Q: Here is the target, a GAF domain-containing protein from bacteria: MRDYTDVEMQIAGVLDGEPNRTARLATVACLLSQAFDDFYWTGFYLVDPDKPTELVVGPYQGTLGCLRIPFGRGVCGIAAMDRETQVVEDVHAFPGHIACDAASQSEVVVPVFDEETLIGVLDVDSAQKGSFDQSDADALERIAAMIAI
And here is the starting binder, an antibody Fv with a heavy chain (HC) and a light chain (LC): VH: QVQLVQSGGEVKKPGASVKVSCKASGYTSNDFIISWVRQAPGQGLEWMGWIIFVNGNSNYEQKFQGRVTMTTDTSTGTAYMELRSLTSDDTAVYYCARIKFRTIDRHIVNYMDVWGQGTTVTVSS VL: DIQLTQSPDSLAVSLGERATINCKSSQSLRHRNSENSRLAWYQQKPGQPPKLLIYWTSIRASGVPDRFSGSGSGTDFTLTISSLQAEDVAVYYCQQSKSGTYTFGGGTKVDIK

The predicted pose of the binder on its target:
């Protein structure tokens, strides 16, 4: 469906030699958002070191989202708690949905690791239901793996 | 001063495989992308694929899907290209090249700025 | 698949004269709203690997003499050597990277007349 070849290559090439984590996060969110018109919201929620069972919004592209998401709540919170990618065809049918953005209809959330440590999640929302499948998840997992390297 | 040094030429029989190495020197990091390009005698340049050195993720040209495997060894700074089920049509010089990226006026552009010396592979019975 | 067609296949140009090489893409290489495209030009001399001359349609790589220039947009691109020198005898290739994959043109051999 979506071809991530170009954006994955751009991310790898642009991040080459950049050690600053905020710059890496911001760049990934920007390039993903620019690559696909139907990425309505693209961004990161990061583990809060002062409250390690909560995610705090990191760099993102799109409309204003939630500032904080507890582990185990919403798609992002479940992805963080379970340390597993979540692919959601309809966010309004998802148990425990948190409506951070009213236009969001479907969502894919990928955990972001530094080696074995969870540092946050990559969250991508579409305004269309059923926008994401396993091929999107696989590509976004490869991209998320570039954050901490 | 980045340099790419490739393994030496090889003579192979049809049906065999070849594995060409490309060692990067002058790099202080493994954050780069290596492209493989071949050139049959008297012919033009043909792109085969690229590999992201740090994580091994790769993309192959459709013609080579199923016959090519690209890998990296981060401990030695070496990229590899293996081409299987060789035929005489695979006789060529095989190049590795670094793909460089730049941001220009908010656009990201790329090009192959450093090339290896080439590895001649001859496939004959 | 994007195909690049170069013309002519070969040309002979007197020393000091202008050489013009064309590259035509089967699809527009326009990137978003930019006037420039992800199109590059390489020079290859016998027995040597290719050498980057031009990228992003018109930007000269480091160390490339001012006599080399690139131009074009969309589907039609040109490499110009304003005053051919003896060391410019080579084969020239255009190359696109629009979708994160690469396609080379068939090459244009430039000789001294």
């Amino acid at each position: 469906m979506r071809d991530y070849t170009d954006v994955e290559m751009q991310i790898a090439g642009v991040l080459d030699g950049e050690p600053n984590r905020t710059a890496r996060l911001a760049t990934v969110a920007c390039l993903l958002s620019q690559a696909f018109d139907d990425f309505y919201w693209t961004g990161f929620y990061l583990v809060d070191p002062d409250k390690p069972t909560e995610l705090v919004v990191g760099p993102y592209q799109g409309t204003l989202g939630c500032l904080r998401i507890p582990f185990g709540r919403g798609v992002c919170g479940i992805a963080a708690m379970d340390r597993e990618t979540q692919v959601v065809e309809d966010v309004h049918a998802f148990p425990g949905h948190i409506a951070c953005d009213a236009a969001s209809q479907s969502e894919v959330v990928v955990p972001v690791f530094d080696e074995e440590t969870l540092i946050g999640v990559l969250d991508v929302d579409s305004a269309q239901k059923g926008s994401f499948d396993q091929s999107d998840a696989d590509a976004l997992e490869r991209i998320a793996a570039m954050i901490a390297i | 001063q980045v340099q790419l040094v490739q393994s030496g030429g090889e003579v192979k029989k049809p049906g065999a495989s070849v594995k060409v190495s490309c060692k990067a020197s002058g790099y202080t990091s493994n954050d780069f992308i290596i492209s493989w390009v071949r050139q049959a005698p008297g012919q033009g340049l043909e792109w085969m694929g690229w590999i992201i050195f740090v994580n091994g993720n790769s993309n192959y040209e459709q013609k080579f899907q199923g016959r090519v495997t690209m890998t990296t060894d981060t401990s030695t700074g070496t990229a590899y290209m293996e081409l299987r089920s060789l035929t005489s049509d695979d006789t060529a010089v095989y190049y590795c090249a670094r793909i460089k990226f730049r941001t220009i006026d908010r656009h990201i552009v790329n090009y192959m700025d450093v090339w290896g010396q080439g590895t001649t592979v001859t496939v004959s019975s | 698949d994007i195909q690049l067609t170069q013309s002519p296949d070969s040309l002979a140009v007197s020393l000091g004269e202008r050489a013009t090489i064309n590259c035509k893409s089967s699809q527009s290489l326009r990137h978003r709203n930019s006037e420039n495209s992800r199109l590059a030009w390489y020079q290859q001399k016998p027995g040597q690997p290719p050498k980057l001359l031009i990228y992003w349609t018109s930007i000269r790589a480091s160390g490339v003499p001012d006599r080399f220039s690139g131009s074009g947009s969309g589907t039609d691109f040109t490499l110009t050597i304003s005053s051919l020198q003896a060391e410019d005898v080579a084969v020239y290739y255009c190359q696109q990277s629009k979708s994160g994959t690469y396609t080379f043109g068939g090459g244009t051999k430039v000789d001294i007349k």
Where does the binder sit?

A: Mostly on target helices. The site offers greasy or small residues (M9, A12, V14, L31), acids (D6, E8, D16) and two arginines (R24, R142). In the starting model, HC I33, W50, I99 and F101 gather around target M9, HC N57 reaches E8 and R142, and LC R38 and G100 both meet D6. HC D31 lies near D16, acid beside acid. Binder residues are numbered straight along each chain. Structures and binding verdicts here all come from computation, and no experiment stands behind them.

Q: The starting design is the first template. If the binder carried N to F at position 57 of HC and G to S at position 100 of LC, would its binding to the target get stronger?

A: Yes, it is predicted to get stronger, and this candidate becomes the template. HC N57 hydrogen-bonds to target E8 and packs on R142. F57 gives up that bond but packs on T5, E8 and R142. LC G100 bonds to D6 through its backbone; S100 keeps that bond and adds one from its side chain. LC R38 loses its salt bridge with D6. Broader packing and the extra bond probably outweigh that loss, but the two replacements' shares can't be separated.

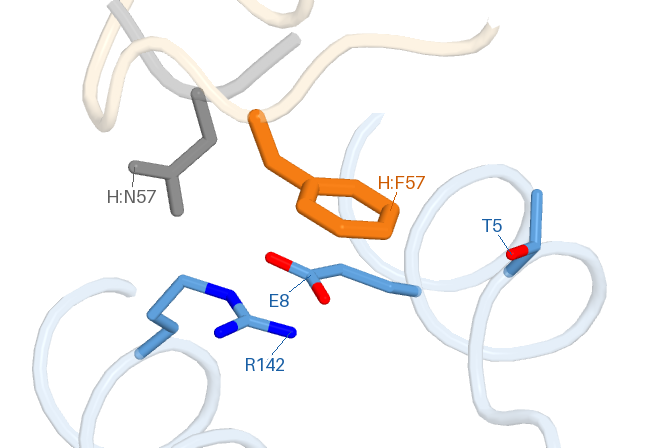
HC N57F beside target residues T5, E8 and R142, with the old side chain gray, the new one orange and the target blue. Each close-up shows one of several predicted models, with close polar atoms joined by dashes; the discussion ignores those that don't recur across predictions.

Q: Would you tell me whether Y to K at position 27 with F to L at position 101, both in HC, is a gain or a loss for binding?

A: Seemingly a loss, and a large one by prediction; the template stays. Y27 hydrogen-bonds to target D16 and packs on it, while F101 packs on M9 and G13. The model finds no trustworthy placement for the candidate, so its new contacts can't be read. Leucine lacks phenylalanine's aromatic ring, which may matter at 101, but the pair leaves the blame open.

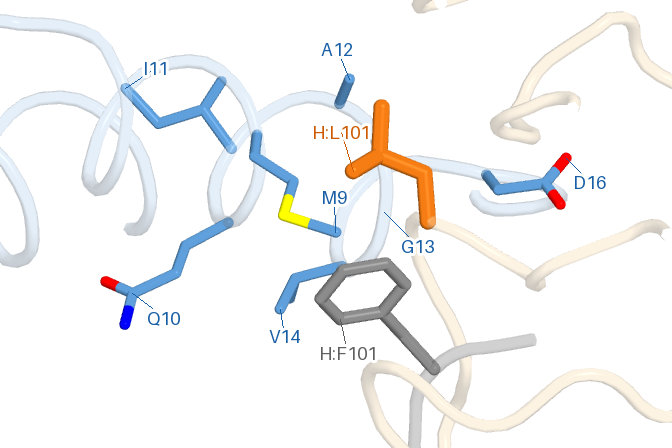
HC F101L laid onto the earlier design's pose, near target residues M9, G13 and V14.

Q: Could you describe how the candidate with F to I at position 101 of HC and Y to R at position 102 of LC fares against the template?

A: It is predicted to fare far worse, so the template is unchanged. Both original residues pack on target M9, F101 also touching G13. Again the modelled complex is too uncertain to show what replaces those contacts. Arginine puts a charge where an aromatic residue met a greasy one, a plausible cost, though the isoleucine may contribute too.

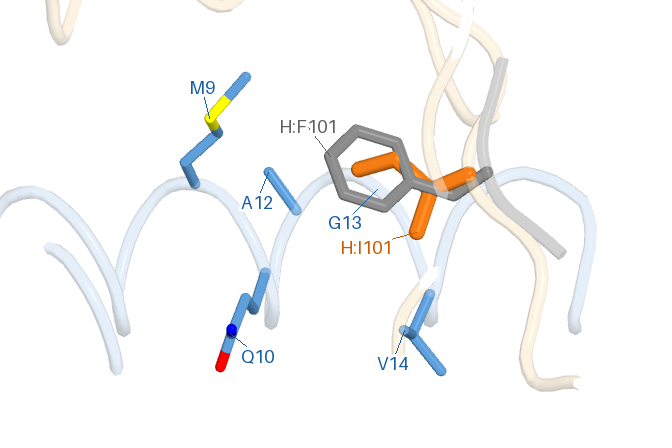
HC F101I laid onto the earlier design's pose, near target residues M9, G13 and V14.

Q: What happens to binding with N to Q at position 55 and I to D at position 99, both in HC?

A: It likely goes down, by a wide margin in the predictions, and the template holds. N55 hydrogen-bonds to target E8, and I99 packs on M9. No reliable pose emerges for the pair. Aspartate is charged and a poor match for greasy M9, so I99D is a reasonable suspect, but the longer side chain at 55 isn't cleared.

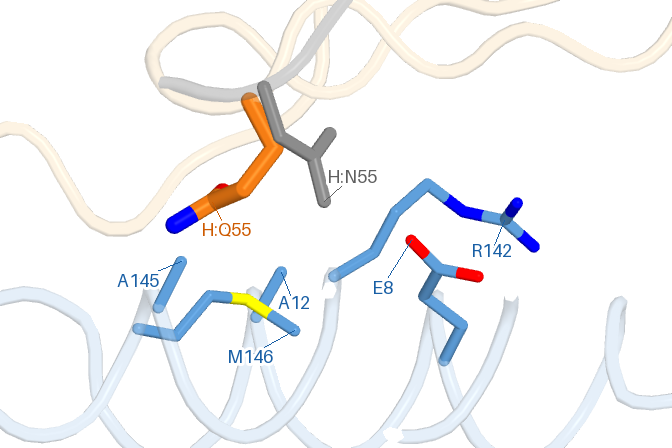
HC N55Q laid onto the earlier design's pose, near target residues E8, R142 and M146.

Q: If the binder carried only F to P at position 101 of HC, would its binding get stronger?

A: No, it is predicted to weaken severely, and the template stays put. This candidate changes one residue, so the loss belongs to position 101. F101 packs on target M9 and G13; proline is smaller and has no aromatic ring, which probably costs contact there. The binding pose itself becomes unreliable, so the model can't say what P101 touches.

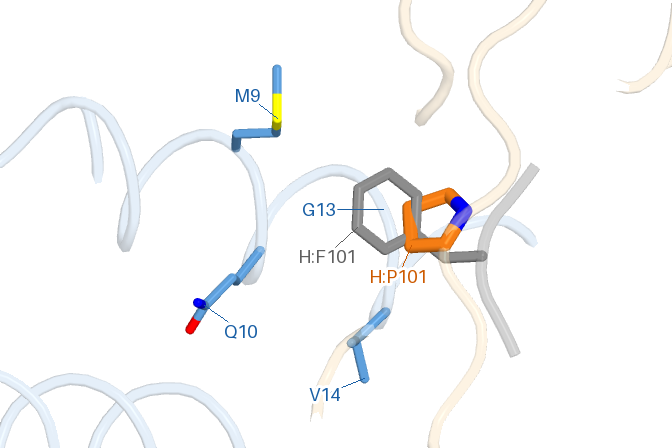
HC F101P near target residues M9, Q10, G13 and V14.

Q: Is F to Y at position 57 with F to G at position 101, both in HC, a gain or a loss?

A: Seemingly a heavy loss, as computed, so the template carries on. F57 packs on target T5, E8 and R142, and F101 on M9 and G13. Glycine has no side chain to supply the packing at 101, which likely hurts. With no dependable pose, the tyrosine at 57 can't be judged on its own.

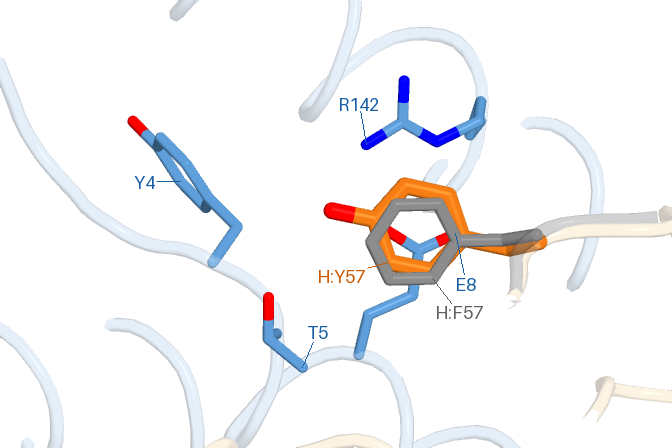
HC F57Y laid onto the earlier design's pose, near target residues T5, E8 and R142.

Q: How does the candidate with F to I at position 57 and I to L at position 108, both in HC, fare against the template?

A: Much worse, the predictions say, and the template is kept. F57 covers target T5, E8 and R142, while I108 packs on Q10 and V14. Isoleucine at 57 is greasy but not aromatic; leucine at 108 is similar in size and polarity to what it replaces. The contacts don't explain so large a drop, since the candidate has no confident placement to compare.

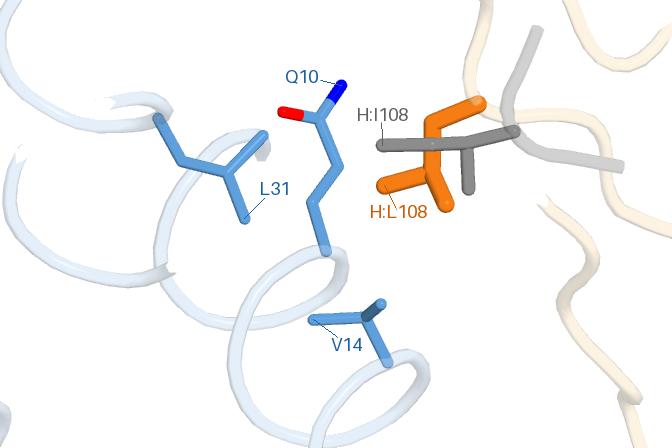
HC I108L near target residues Q10, V14 and L31.

Q: What happens to binding with S to T at position 29 and F to N at position 101, both in HC?

A: It likely falls sharply, and the template remains. S29 only grazes target D16, whereas F101 packs on M9 and G13. Asparagine is polar and smaller than phenylalanine, so it probably suits M9 poorly. The modelled pose is again unreliable, and the threonine's part stays unknown.

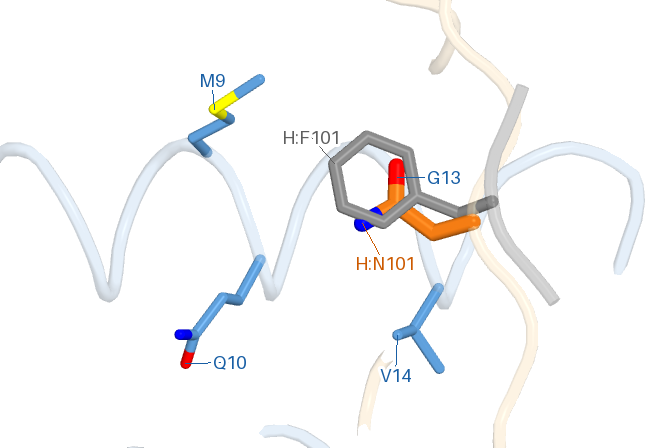
HC F101N near target residues M9, Q10, G13 and V14.

Q: If the binder carried F to H at position 57 of HC and R to Q at position 38 of LC, would its binding get stronger?

A: Yes, a stronger fit is predicted, and this candidate becomes the template. F57 packs on target T5, E8 and R142. H57 leaves T5, keeps the other two and gains a hydrogen bond to E8, so a ring that is also polar may suit this spot. LC position 38 has no steady contact before or after. HC D31 is also no longer modelled close to D16's like charge. The pair is untested apart, so the credit is shared.

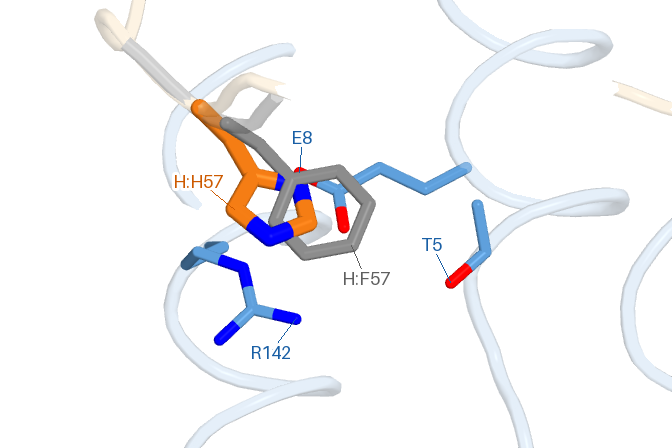
HC F57H near target residues T5, E8 and R142.

Q: Is R to K at position 32 with S to T at position 99, both in LC, a gain or a loss?

A: Seemingly neither; the prediction is a wash, and the template stays as it is. R32 brushes target Q34 and K32 loses even that, while S99 touches nothing steadily and T99 just reaches D6. Both replacements are mild and sit at the fringe of the interface, which probably explains the small effect.

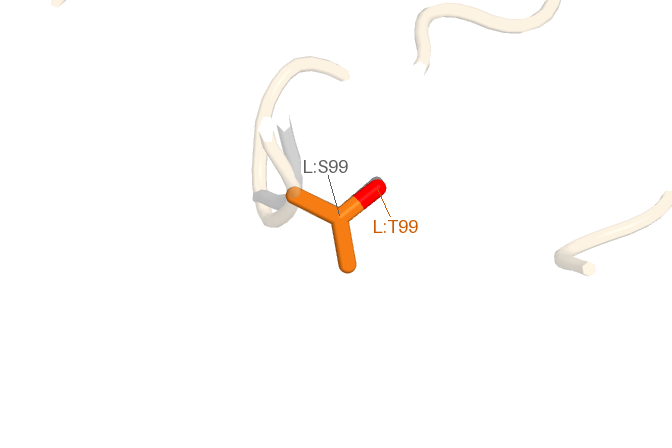
LC S99T, with no target residue close enough to be drawn.

Q: How does the candidate with I to L at position 33 and N to D at position 55, both in HC, compare with the template?

A: It is expected to fare worse, so the template stands. L33 still packs on target M9 and A12, just as I33 does. At 55 the hydrogen bond to E8 disappears and D55 sits near it, negative beside negative. That repulsion is a likely cost, though the leucine could also contribute.

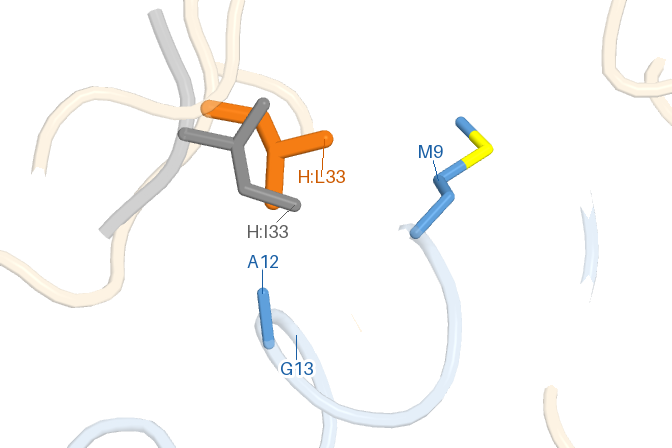
HC I33L near target residues M9, A12 and G13.

Q: What happens to binding with I to L at position 99 and F to Y at position 101, both in HC?

A: It likely drops a long way, and the template is retained. L99 only skims target M9, where I99 packs firmly. Y101 actually touches more than F101 did, reaching Q10 and V14 as well as M9 and G13. Elsewhere, HC I108 loses L31 and LC S100 loses its packing on D6. The weaker contact at 99 may contribute, but the contacts don't fully account for the size of the fall.

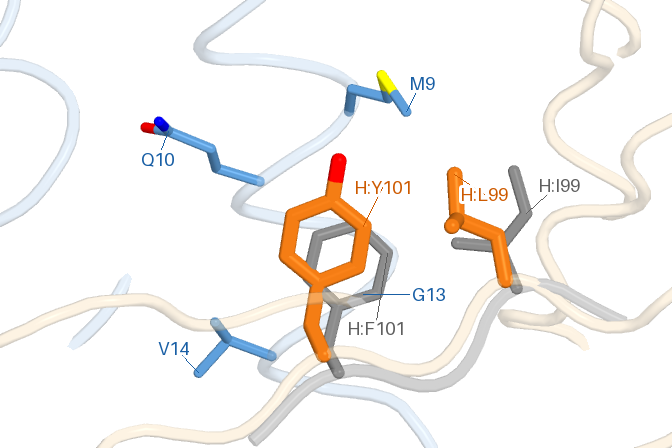
HC I99L and F101Y near target residues M9, Q10, G13 and V14.

Q: If the binder carried S to D at position 58 of LC, would its binding get stronger?

A: No, it is predicted to stay about the same, and the template doesn't change. Neither S58 nor D58 makes a steady contact with the target. A new charge that meets nothing probably has little to act on.

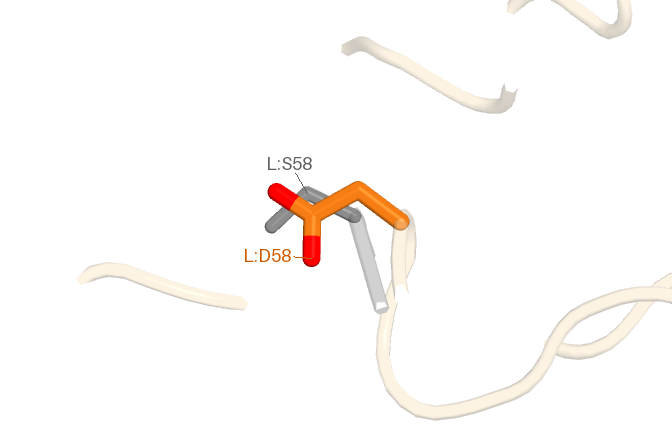
LC S58D, with no target residue close enough to be drawn.

Q: Is I to M at position 33 of HC, on its own, a gain or a loss?

A: Seemingly a loss, by prediction, and the template is kept. M33 packs on the same target residues as I33, M9 and A12, so the list of contacts doesn't explain the decline. Methionine is longer and more flexible, and may simply fit less well. As the only change, it does tie the loss to position 33.

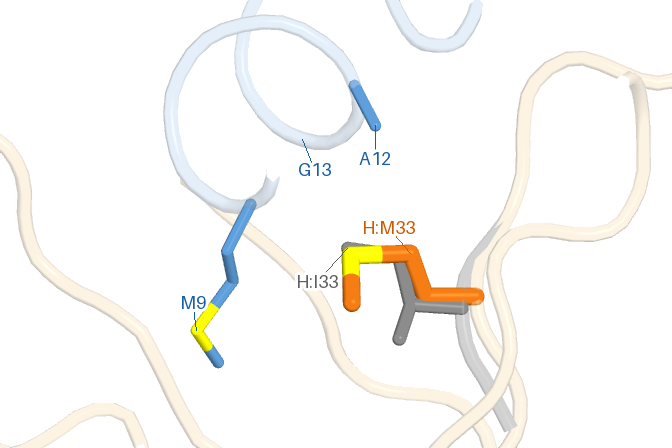
HC I33M near target residues M9, A12 and G13.

Q: How does the candidate with F to H at position 32 and H to W at position 57, both in HC, fare against the template?

A: It is modelled as the weaker binder, so the template holds. Position 32 grazes target D16 either way. W57 keeps the hydrogen bond to E8 and the packing on E8 and R142, but nearby HC N55 loses its own bond to E8. Tryptophan's bulk may disturb that neighbour, though the change at 32 can't be ruled out.

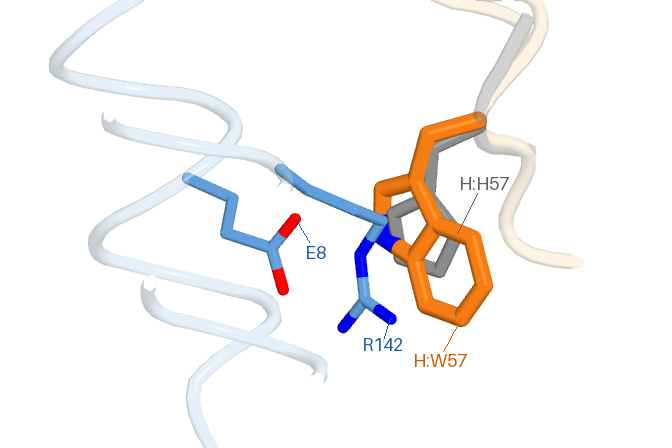
HC H57W near target residues E8 and R142.

Q: What happens to binding with W to F at position 50 and I to Q at position 99, both in HC?

A: It likely goes down, and the template stays. F50 still packs on target T5 and M9, as W50 does. Q99 has no steady contact, whereas I99 packs on M9. Swapping a greasy side chain for a polar one beside M9 is the likelier cost, but the smaller ring at 50 may matter too.

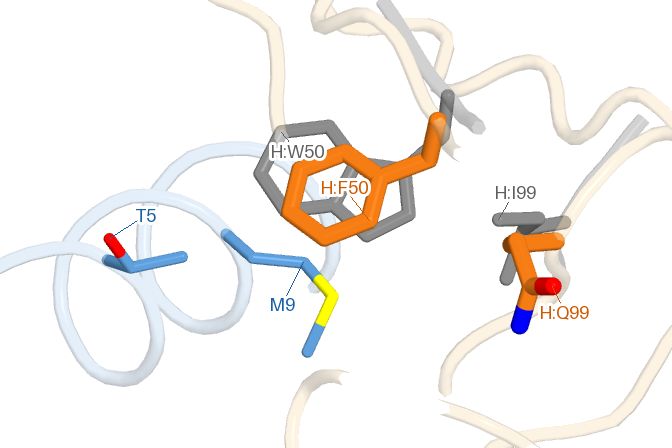
HC W50F and I99Q near target residues T5 and M9.

Q: If the binder carried D to N at position 31 of HC, would its binding get stronger?

A: Yes, it is predicted to get stronger, and this candidate becomes the template. D31 packs on target D16 and I149 and forms a salt bridge with R24. N31 packs on L15 and D16 and hydrogen-bonds to R24 instead. Removing a negative charge beside D16 probably helps more than losing the salt bridge hurts. LC S100 loses its packing on D6, yet the single replacement still comes out ahead.

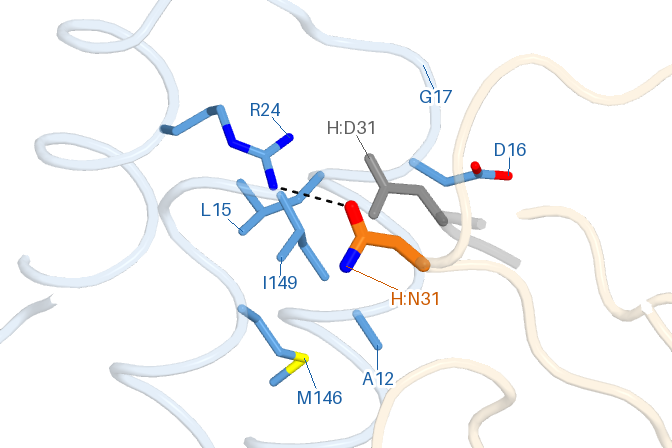
HC D31N near target residues L15, D16, R24 and I149.

Q: Which design is the best overall, then?

A: The last template, which is predicted to bind far better than the start. It differs by D31N and N57H in HC, and by R38Q and G100S in LC. Its sequence is: VH: QVQLVQSGGEVKKPGASVKVSCKASGYTSNNFIISWVRQAPGQGLEWMGWIIFVNGHSNYEQKFQGRVTMTTDTSTGTAYMELRSLTSDDTAVYYCARIKFRTIDRHIVNYMDVWGQGTTVTVSS VL: DIQLTQSPDSLAVSLGERATINCKSSQSLRHRNSENSQLAWYQQKPGQPPKLLIYWTSIRASGVPDRFSGSGSGTDFTLTISSLQAEDVAVYYCQQSKSSTYTFGGGTKVDIK

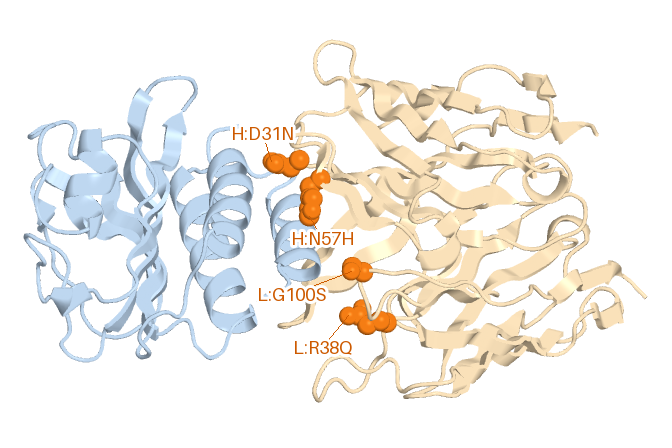
The whole final complex, with the target pale blue, the binder pale orange and the side chains that differ from the start shown as orange spheres.

Q: What does this target want from a binder?

A: The predictions favor a greasy HC centre around target M9. Keep F at 101: every replacement tried there comes with a large predicted loss, and proline shows it alone. Keep I at 33, since methionine alone weakens the prediction and leucine does so in company. Isoleucine at 99 also looks worth keeping; D, L and Q all accompany losses, though never alone. W50 and I108 are less certain, each changed once alongside another residue.

Around the centre, polar partners suit the charged residues. HC H57 serves E8 and R142 in the best design, while Y, I and W there appear only in losing pairs. HC N55 bonds to E8, and an acid there risks repulsion. HC N31 suits the spot between D16 and R24 better than aspartate does. LC S100 bonds to D6, though its own share of the gain is unproven. LC positions 32, 58 and 99 seem tolerant of the mild or remote changes tried. Above all, avoid placing acids beside D16 or E8, and polar or charged side chains against M9.